# Substitutions in a minibinder against a bacterial M48 family peptidase

The target was a bacterial M48 family peptidase.

Target sequence: MLRREKPRREFVNGQGFLYLGRSYRLRYVDGNGAAVSPKGRQGLALCLKNGYFELDEARKESARRHFVSWYTQKTEDKLRERIPRYDKRIGVKVEKFRVSSLGHRWASLSRNKVVNFNWRSVMAPIWVFDYILVHEMAHMIEKPHSRRFRQIISRVIPDYEEHVRWLSENGAELDL

Starting binder sequence: SLLDQLEALVEYAAQGGGPASPDEFSPEAIEEILRAALREPSEDPYRRKLDDLRRIARRARGTDDPVLRVIARVLR

Folding the sequences together gives this model.
């Protein structure tokens, strides 16, 4: 069995990184007082500003960690924003969610009804992110992937099959 | 129906697998579903869903998910 290696990113100036289905280039900023972290309400070293991801060059060696922290926070923010769009329509209440790595999974539903999301999920277009969310919310009602499960989803995302196809075609690109 | 079963596999696989209904798919049933779908003529609903499963399973080859492992093995 061949050993699987993750794609290696070097986090170089000008490299593209996905957010909500769009690619934004990384731009290192001069350490001449151009700090990003004091502006962050979330305490993040990385920011997305004027169409660029900006990071102090002094933090280059930990760039991956700063991107993961940024994506984690944005996934949490999007979950708070997007859950209310669907919860009443589906007929469920999401009382708790968590964001973590989750390996190859985009999301999962814990036995105690915690919605778990991969921090990579926010790299996808918002309409795909919504499908990932609605999929797990539907499992709060219908555990198997039955016709009823699909009917729950289709009432709020009638064209969900296009969302599934997008994930199958593009999901591999949603990584660092 | 066979198409319904294939759709369930696609929905499970597209989410990347997971623990949500581990009893829903047995390895033997998954293999039978996939081999039955492969025997159907090259019709759009079966071909498209099998292609979706191939792409997803290829991405997840390092997974511990037993369903995705069977899919990857059968659809090599």
């Amino acid at each position: 069995m061949l050993r699987r290696e993750k794609p290696r990113r070097e986090f170089v100036n000008g490299q593209g990184f996905l957010y909500l289905g769009r690619s934004y280039r990384l731009r290192y900023v001069d350490g001449n007082g151009a700090a990003v972290s004091p502006k962050g309400r979330q305490g993040l070293a990385l920011c997305l500003k004027n169409g660029y991801f900006e990071l102090d060059e002094a933090r280059k060696e930990s760039a991956r960690r700063h991107f993961v922290s940024w994506y984690t926070q944005k996934t949490e923010d999007k979950l708070r924003e997007r859950i209310p769009r669907y919860d009443k329509r589906i007929g469920v209440k999401v009382e708790k969610f968590r964001v973590s790595s989750l390996g190859h999974r985009w999301a999962s539903l814990s036995r105690n009804k915690v919605v778990n999301f991969n921090w990579r999920s926010v790299m996808a277009p918002i309409w795909v992110f919504d499908y990932i969310l609605v999929h797990e919310m539907a499992h709060m009602i219908e555990k198997p992937h039955s016709r009823r499960f699909r009917q729950i989803i289709s009432r709020v995302i009638p064209d969900y099959e296009e969302h599934v196809r997008w994930l199958s075609e593009n999901g591999a690109e949603l990584d660092l | 129906s066979l198409l319904d079963q294939l759709e369930a596999l696609v929905e499970y696989a597209a989410q990347g697998g997971g623990p949500a209904s581990p009893d829903e798919f047995s390895p033997e049933a998954i293999e039978e579903i996939l081999r039955a779908a492969l025997r159907e003529p090259s019709e759009d609903p079966y071909r498209r869903k099998l292609d979706d499963l191939r792409r997803i399973a290829r991405r997840a080859r390092g997974t511990d998910d037993p369903v995705l492992r069977v899919i990857a093995r059968v659809l090599r």

All structures and binding outcomes here were predicted computationally, and none was measured in an experiment.

## Round 1: E11R/Y12R/E24F

The binder substitutions E11R/Y12R/E24F were predicted to diminish binding sharply, so the starting design remained the parent sequence. In binder helix 1, E11 had formed a salt bridge with target R150 and Y12 had rested against target H145, which also hydrogen-bonded to the binder's loop residue E24. The variant had no reliable pose. Trading acids for arginine and phenylalanine probably suited this basic patch poorly, though no single substitution could be blamed.

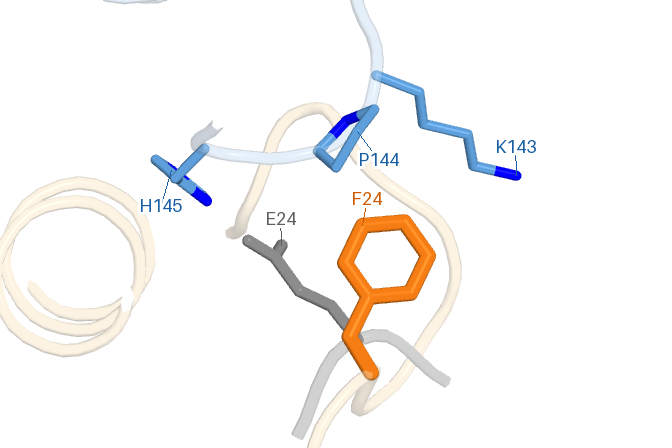
E24F near target K143, P144 and H145, with the variant overlaid on the parent pose (old side chain gray, new one orange, target residues blue). These views use one predicted model apiece and draw its polar contacts as dashes; a bond that most other predictions lack is treated as absent in the text.

## Round 2: Q15F/G17P

Q15F/G17P was predicted to boost binding greatly, and both substitutions entered the parent sequence. In binder helix 1, Q15 had lain against target I132 and H135, hydrogen-bonding to E136 and the backbones of W106 and I132. F15 gave up those bonds and nestled among target W106, A107, Y131, I132 and H135, a largely nonpolar pocket that plausibly preferred an aromatic ring to an amide.

Binder loop position 17 only grazed the target before and after, although proline may have stiffened the loop. Elsewhere, binder E11 gained contact with target H135, while binder Y12 left target H145. The two substitutions were not tested separately.

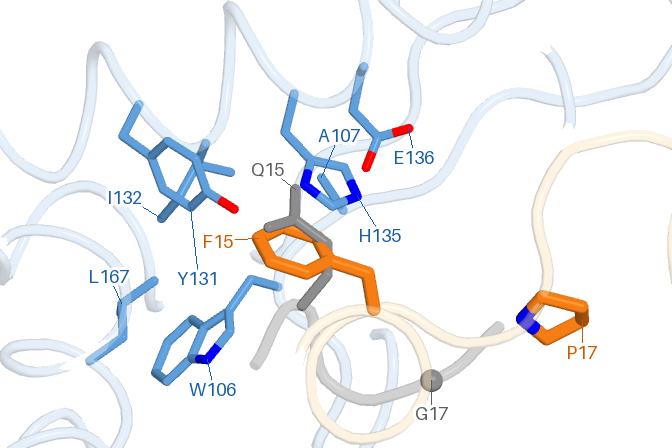
Q15F/G17P with target W106, A107, Y131, I132, H135 and E136.

## Round 3: A8T/A14L/G16S

With A8T/A14L/G16S, predicted binding was greatly diminished, and the parent was kept. Binder T8 retained alanine's contact with target H145 and added hydrogen bonds to its backbone and to target R150. Binder L14 reached target L167, and binder S16 made a backbone hydrogen bond with target R105. However, binder D4 lost its salt bridge to target R147, and binder E11 stopped nestling against target F149 and R150. The new contacts may have displaced more useful ones.

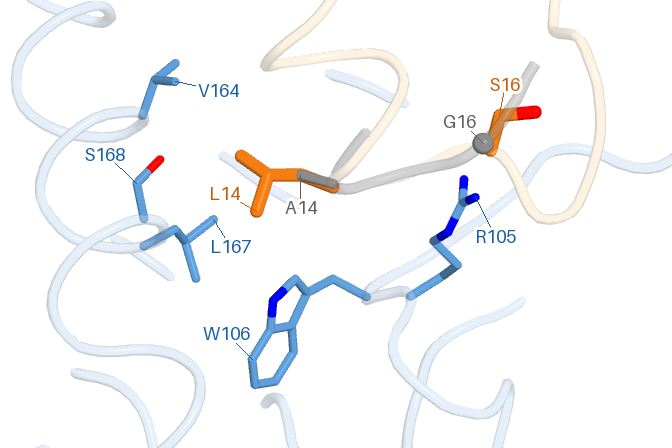
A14L/G16S with target R105, W106 and L167.

## Round 4: A8Q/A13P/I56L

A8Q/A13P/I56L was predicted to diminish binding severely and was dropped. Binder A8 had touched target H145, the backbone of binder A13 had bonded to target H104, and binder I56, in helix 3, had leaned on target S168. The variant could not be placed with confidence. Proline may have distorted helix 1, or glutamine may have crowded the space alanine had filled.

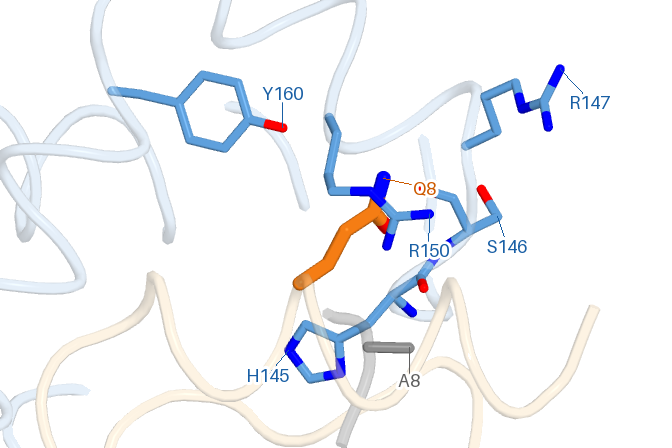
A8Q overlaid on the parent pose, near target H145, R147 and R150.

## Round 5: E7R/A14L/R55Y

E7R/A14L/R55Y was predicted to boost binding, and all three were carried into the parent sequence. Binder E7 had paired with target R150 but sat near the like charge of target E161. R7 still lay along R150 and formed a salt bridge with E161, turning a likely repulsion into an attraction. Binder L14 kept alanine's backbone hydrogen bond with target W106 and added nonpolar contact with target W106 and L167.

In binder helix 3, Y55 touched target E169, whereas arginine had also reached target S168. A few contacts disappeared, including the hydrogen bond from binder D52 to S168. Credit could not be assigned, but A14L's presence here suggested that A8T or G16S had caused the trouble in round 3.

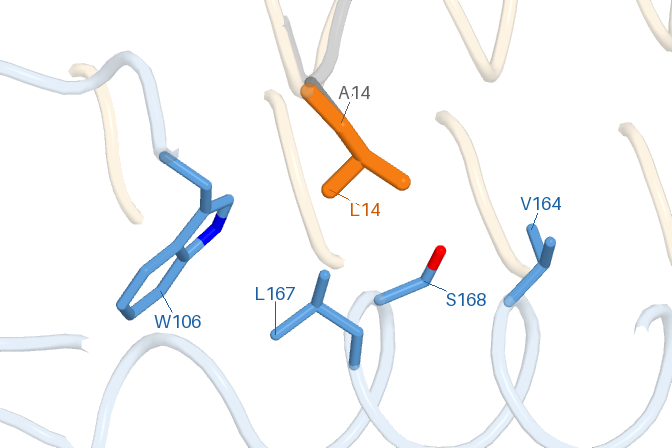
A14L with target W106, V164, L167 and S168.

## Round 6: E11L/R48E

Predicted binding was strongly diminished by E11L/R48E, and neither was kept. Binder E11 had been tucked against target H135, H145, F149 and R150, forming a salt bridge with the last, while binder R48 had made a backbone hydrogen bond with target R165. No dependable pose emerged. Leucine could not have supplied the charge pair, which was one plausible cause.

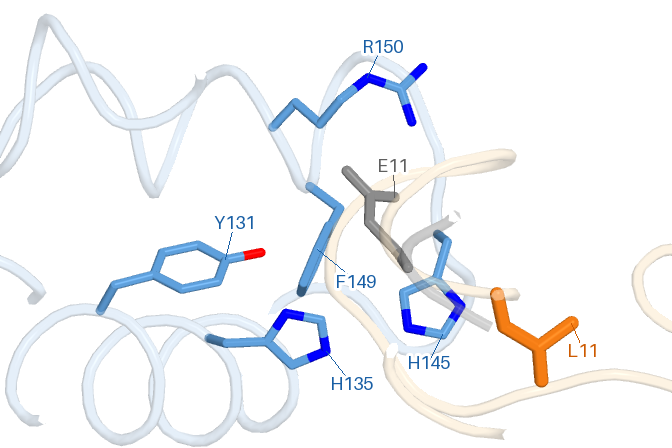
E11L superimposed on the parent pose, with target H135, H145, F149 and R150.

## Round 7: P17I/D51E

P17I/D51E was predicted to diminish binding, leaving the parent unchanged. Binder P17 had only brushed target R105 and H145, and I17 brushed R105 alone. Binder E51 lost aspartate's marginal contact with target R165. These small differences explained little, but binder P19 also lost contact with target K143, hinting that P17 had helped shape the loop.

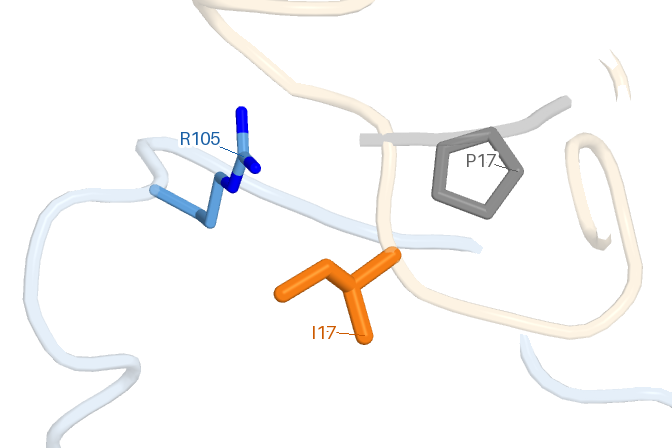
P17I beside target R105, with the parent binder overlaid on the new pose.

## Round 8: R7E/L14Q/D51N

R7E/L14Q/D51N diminished predicted binding and was set aside. Binder E7 regained its salt bridge with target R150 but again faced the negative charge of target E161. Binder Q14 preserved leucine's contacts and added hydrogen bonds to target W106 and S168, while binder N51 made no lasting contact. Losing the pairing with E161, or placing a polar amide against nonpolar side chains, may have outweighed the added bonds.

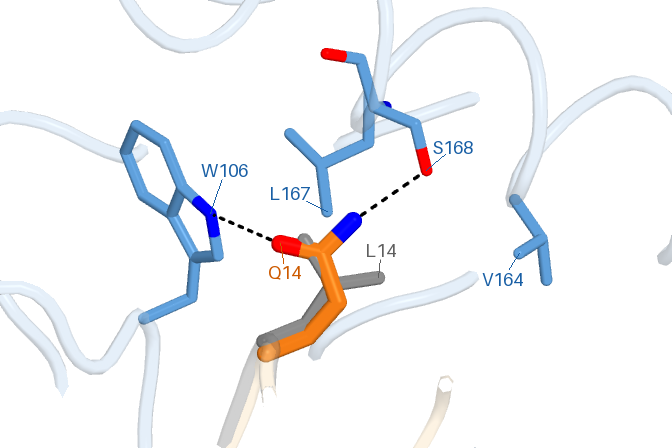
L14Q with target W106, L167 and S168.

## Round 9: A8S/L14I/T63S

The prediction for A8S/L14I/T63S was diminished binding, so the parent stood. Binder S8, like threonine earlier, added hydrogen bonds to target R150 and the H145 backbone. Binder I14 still touched target L167 but lost both the backbone bond and the side-chain contact with target W106, and binder F15 slipped off target A107. Branching close to the backbone may have fitted poorly at position 14. Binder S63 merely lost threonine's faint contact with target H104.

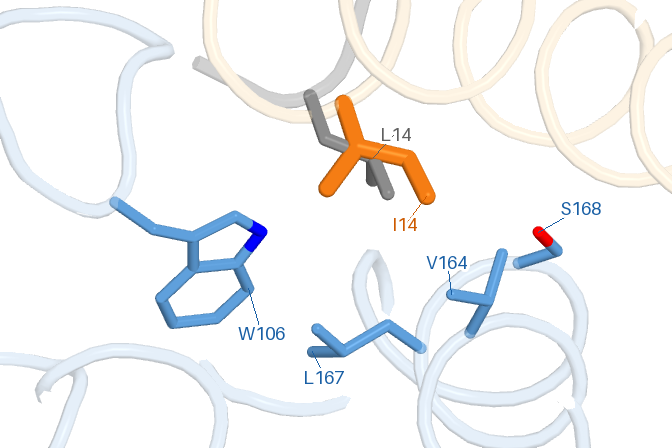
L14I with target W106, V164 and L167.

## Round 10: R7N/L14V/D51N

R7N/L14V/D51N was predicted to diminish binding greatly and was discarded. Binder N7 lacked arginine's salt bridge to target E161, and binder N51 had no stable partner. The pose shifted, with binder V14 lying against target V164, L167 and S168 and the backbone bond to target W106 passing to binder F15. Binder E11 also came away from target H135 and F149. Valine branches like isoleucine, and both lost W106, suggesting that shape mattered as well as hydrophobicity.

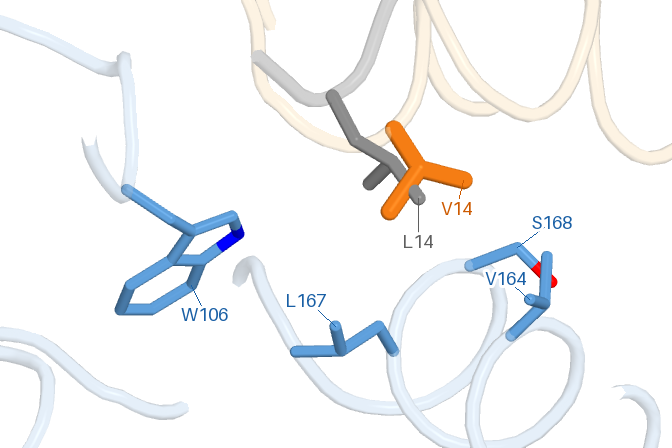
L14V with target W106, V164, L167 and S168.

## Round 11: E11M/P19G/Y55R

E11M/P19G/Y55R sharply diminished predicted binding and was not retained. The variant had no trustworthy pose. Methionine removed the binder charge that had paired with target R150, and glycine removed a proline ring that had rested on target L109, H139 and K143. Either loss could have mattered, as could replacing binder Y55 beside target E169.

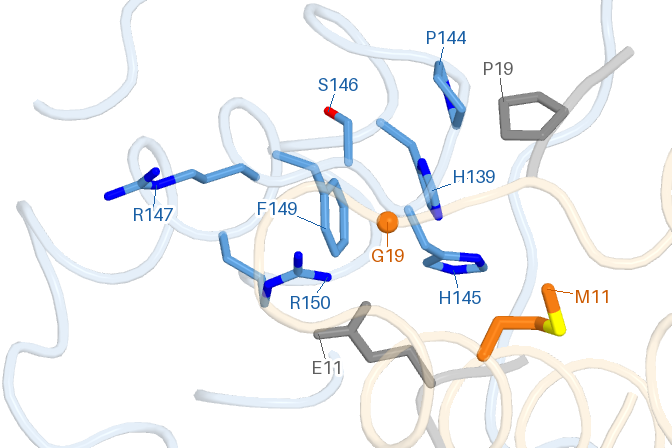
E11M/P19G overlaid on the parent pose, near target H139, H145, F149 and R150.

## Round 12: E11F/P19S

E11F/P19S was predicted to diminish binding heavily, and the parent stayed. Without a reliable pose, the new contacts were unknown. Phenylalanine might have seemed a match for target H135, H145 and F149, but it could not replace binder E11's salt bridge. Serine may also have loosened the binder loop where P19 had met target L109, H139 and K143.

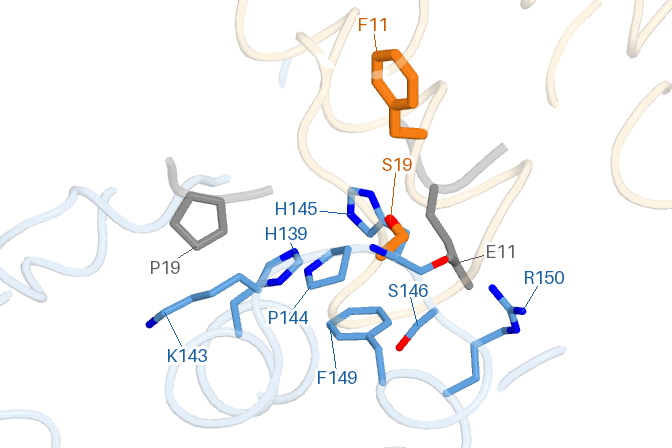
E11F/P19S placed on the parent pose, with target H139, K143, F149 and R150.

## Round 13: D4L/D52T/Y55R

Under D4L/D52T/Y55R, predicted binding was greatly diminished, and nothing was carried forward. Binder D4 had formed a salt bridge with target R150, binder D52 had formed another with target R165, and binder Y55 had touched target E169. The variant's placement was uncertain. Removing acids from both helix 1 and helix 3 probably weakened the charge match with the target.

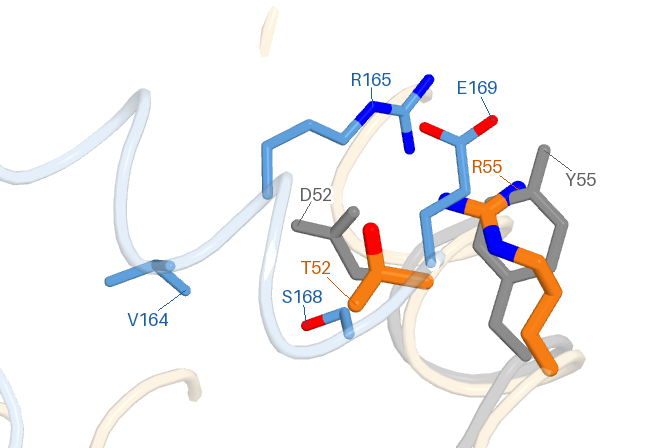
D52T/Y55R overlaid on the parent pose, beside target R165, S168 and E169.

## Round 14: D4E/A13R/D65L

D4E/A13R/D65L was predicted to diminish binding severely and was rejected. Binder D4 had paired with target R150, while binder D65 had rested against target H104 and binder A13 had skimmed it. No convincing pose was found, and the old contacts did not identify a cause. D4E preserved charge, but the other substitutions made the binder more positive near target H104 and R105, which may have been unfavorable.

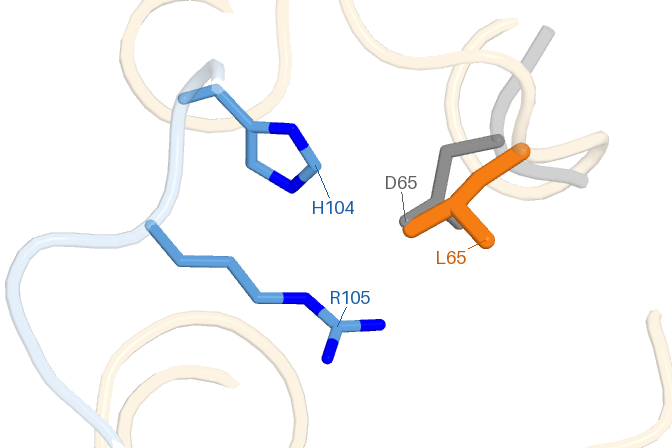
D65L superimposed on the parent pose, with target H104 and R105.

## Round 15: E11Q/R48Y

E11Q/R48Y strongly diminished predicted binding, so the parent was retained. The variant could not be positioned reliably. Glutamine kept roughly the shape of binder E11 without its charge, again pointing to the salt bridge with target R150. That remained an inference, since binder R48, with its backbone bond to target R165, changed too.

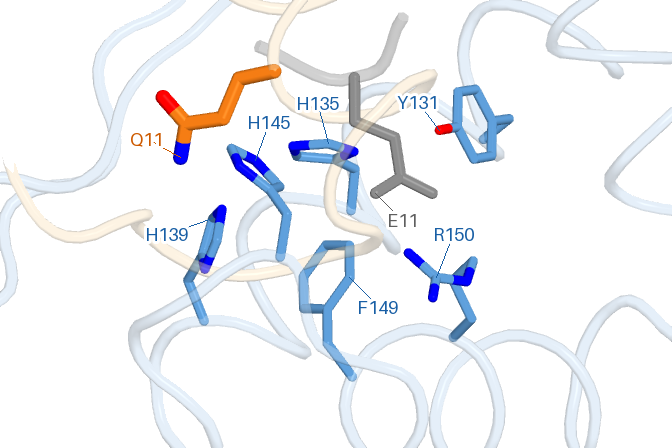
E11Q overlaid on the parent pose, among target H135, H145, F149 and R150.

## Round 16: R7F/A8L/E24A

R7F/A8L/E24A was predicted to diminish binding by a wide margin and was dropped. Binder F7 lay against target R150, Y160 and E161 but could not form arginine's salt bridge. Binder L8 still touched target H145, whereas binder A24 lost glutamate's hydrogen bonds to it. Although unchanged, binder E11 lost target F149 and R150, salt bridge included, perhaps because its bulkier neighbors got in the way.

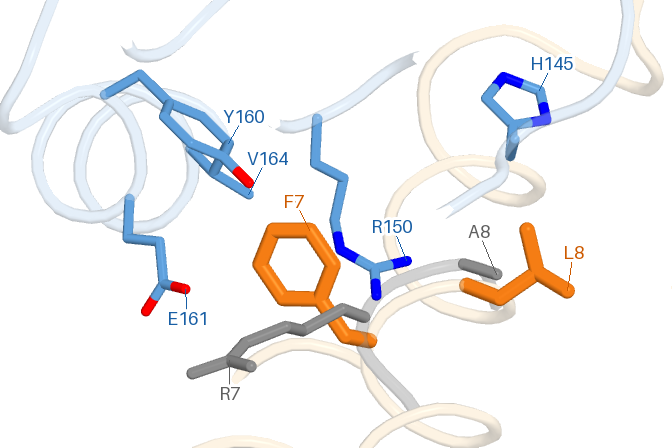
R7F/A8L with target H145, R150, Y160 and E161.

## Round 17: D4Y/L14E

Predicted binding was greatly diminished with D4Y/L14E, and neither was adopted. Binder Y4 exchanged a salt bridge with target R150 for surface contact with target S146, R147 and R150. Binder E14 hydrogen-bonded to target W106 and S168 and still touched L167, but lost leucine's backbone bond and nonpolar contact with W106. Stripping water from a carboxylate there probably cost more than the new bonds returned, even with an added salt bridge from binder D65 to target R105.

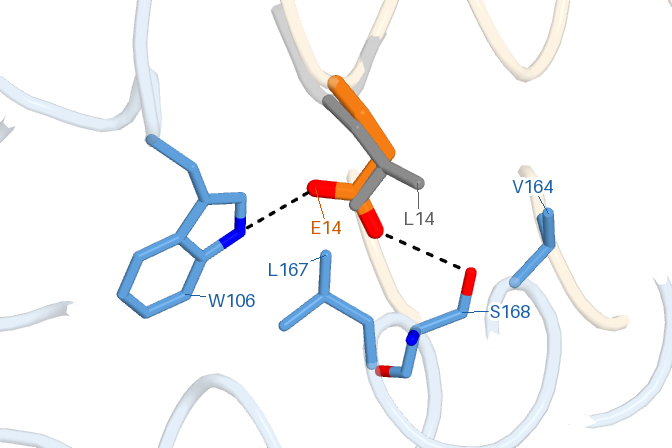
L14E with target W106, L167 and S168.

## Round 18: P19E/R59I

P19E/R59I was predicted to diminish binding sharply, leaving the parent in place. Binder R59 had touched target A172 near the like charge of target R120, so isoleucine might have relieved a repulsion. The variant had no credible pose, however. Losing binder P19's rigid ring against target L109, H139 and K143 may have outweighed any such relief.

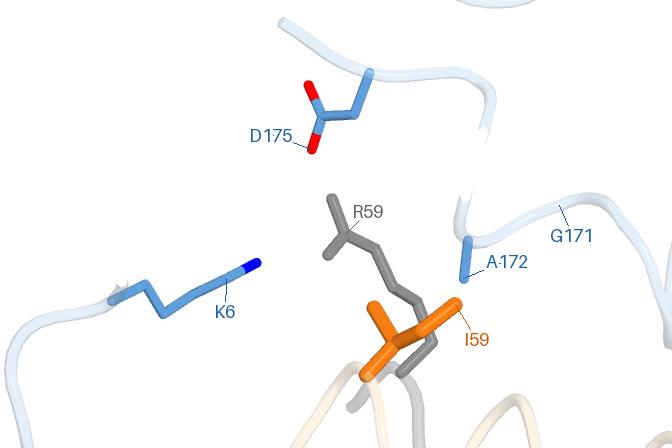
R59I overlaid on the parent pose, near target K6, G171, A172 and D175.

## The design with E7R/A14L/Q15F/G17P/R55Y

The best design was the parent sequence from round 5, whose substitutions together were predicted to boost binding greatly over the start.

Final binder sequence: SLLDQLRALVEYALFGPGPASPDEFSPEAIEEILRAALREPSEDPYRRKLDDLRYIARRARGTDDPVLRVIARVLR

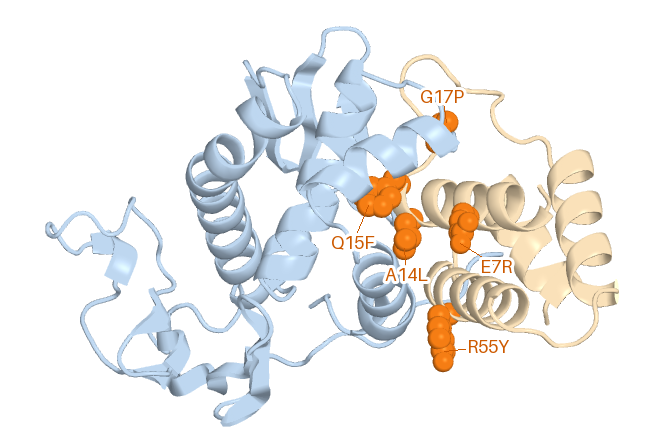
The whole final complex, with the target pale blue, the binder pale orange and the side chains that differed from the start as orange spheres.

## What the predictions favored

Binder helix 1 carried most of the modelled interface, although substitutions always came in groups, so individual roles were inferred. The predictions favored an aromatic F15 in the pocket formed by target W106, A107, Y131, I132 and H135, with L14 against target W106 and L167. Around these they favored complementary charges: binder D4 and E11 for target R150, binder R7 for target E161, and binder D52 for target R165. They also favored keeping the binder's small A8 and hydrogen-bonding E24 beside target H145, and its loop prolines at 17 and 19.

On the binder, the predictions argued against replacing E11 or P19, since every such variant lacked a reliable pose. They also disfavored enlarging position 8 and putting polar, charged or beta-branched side chains at 14. Extra hydrogen bonds did not rescue variants that disturbed the fit against target W106 or drew binder E11 away from target F149 and R150.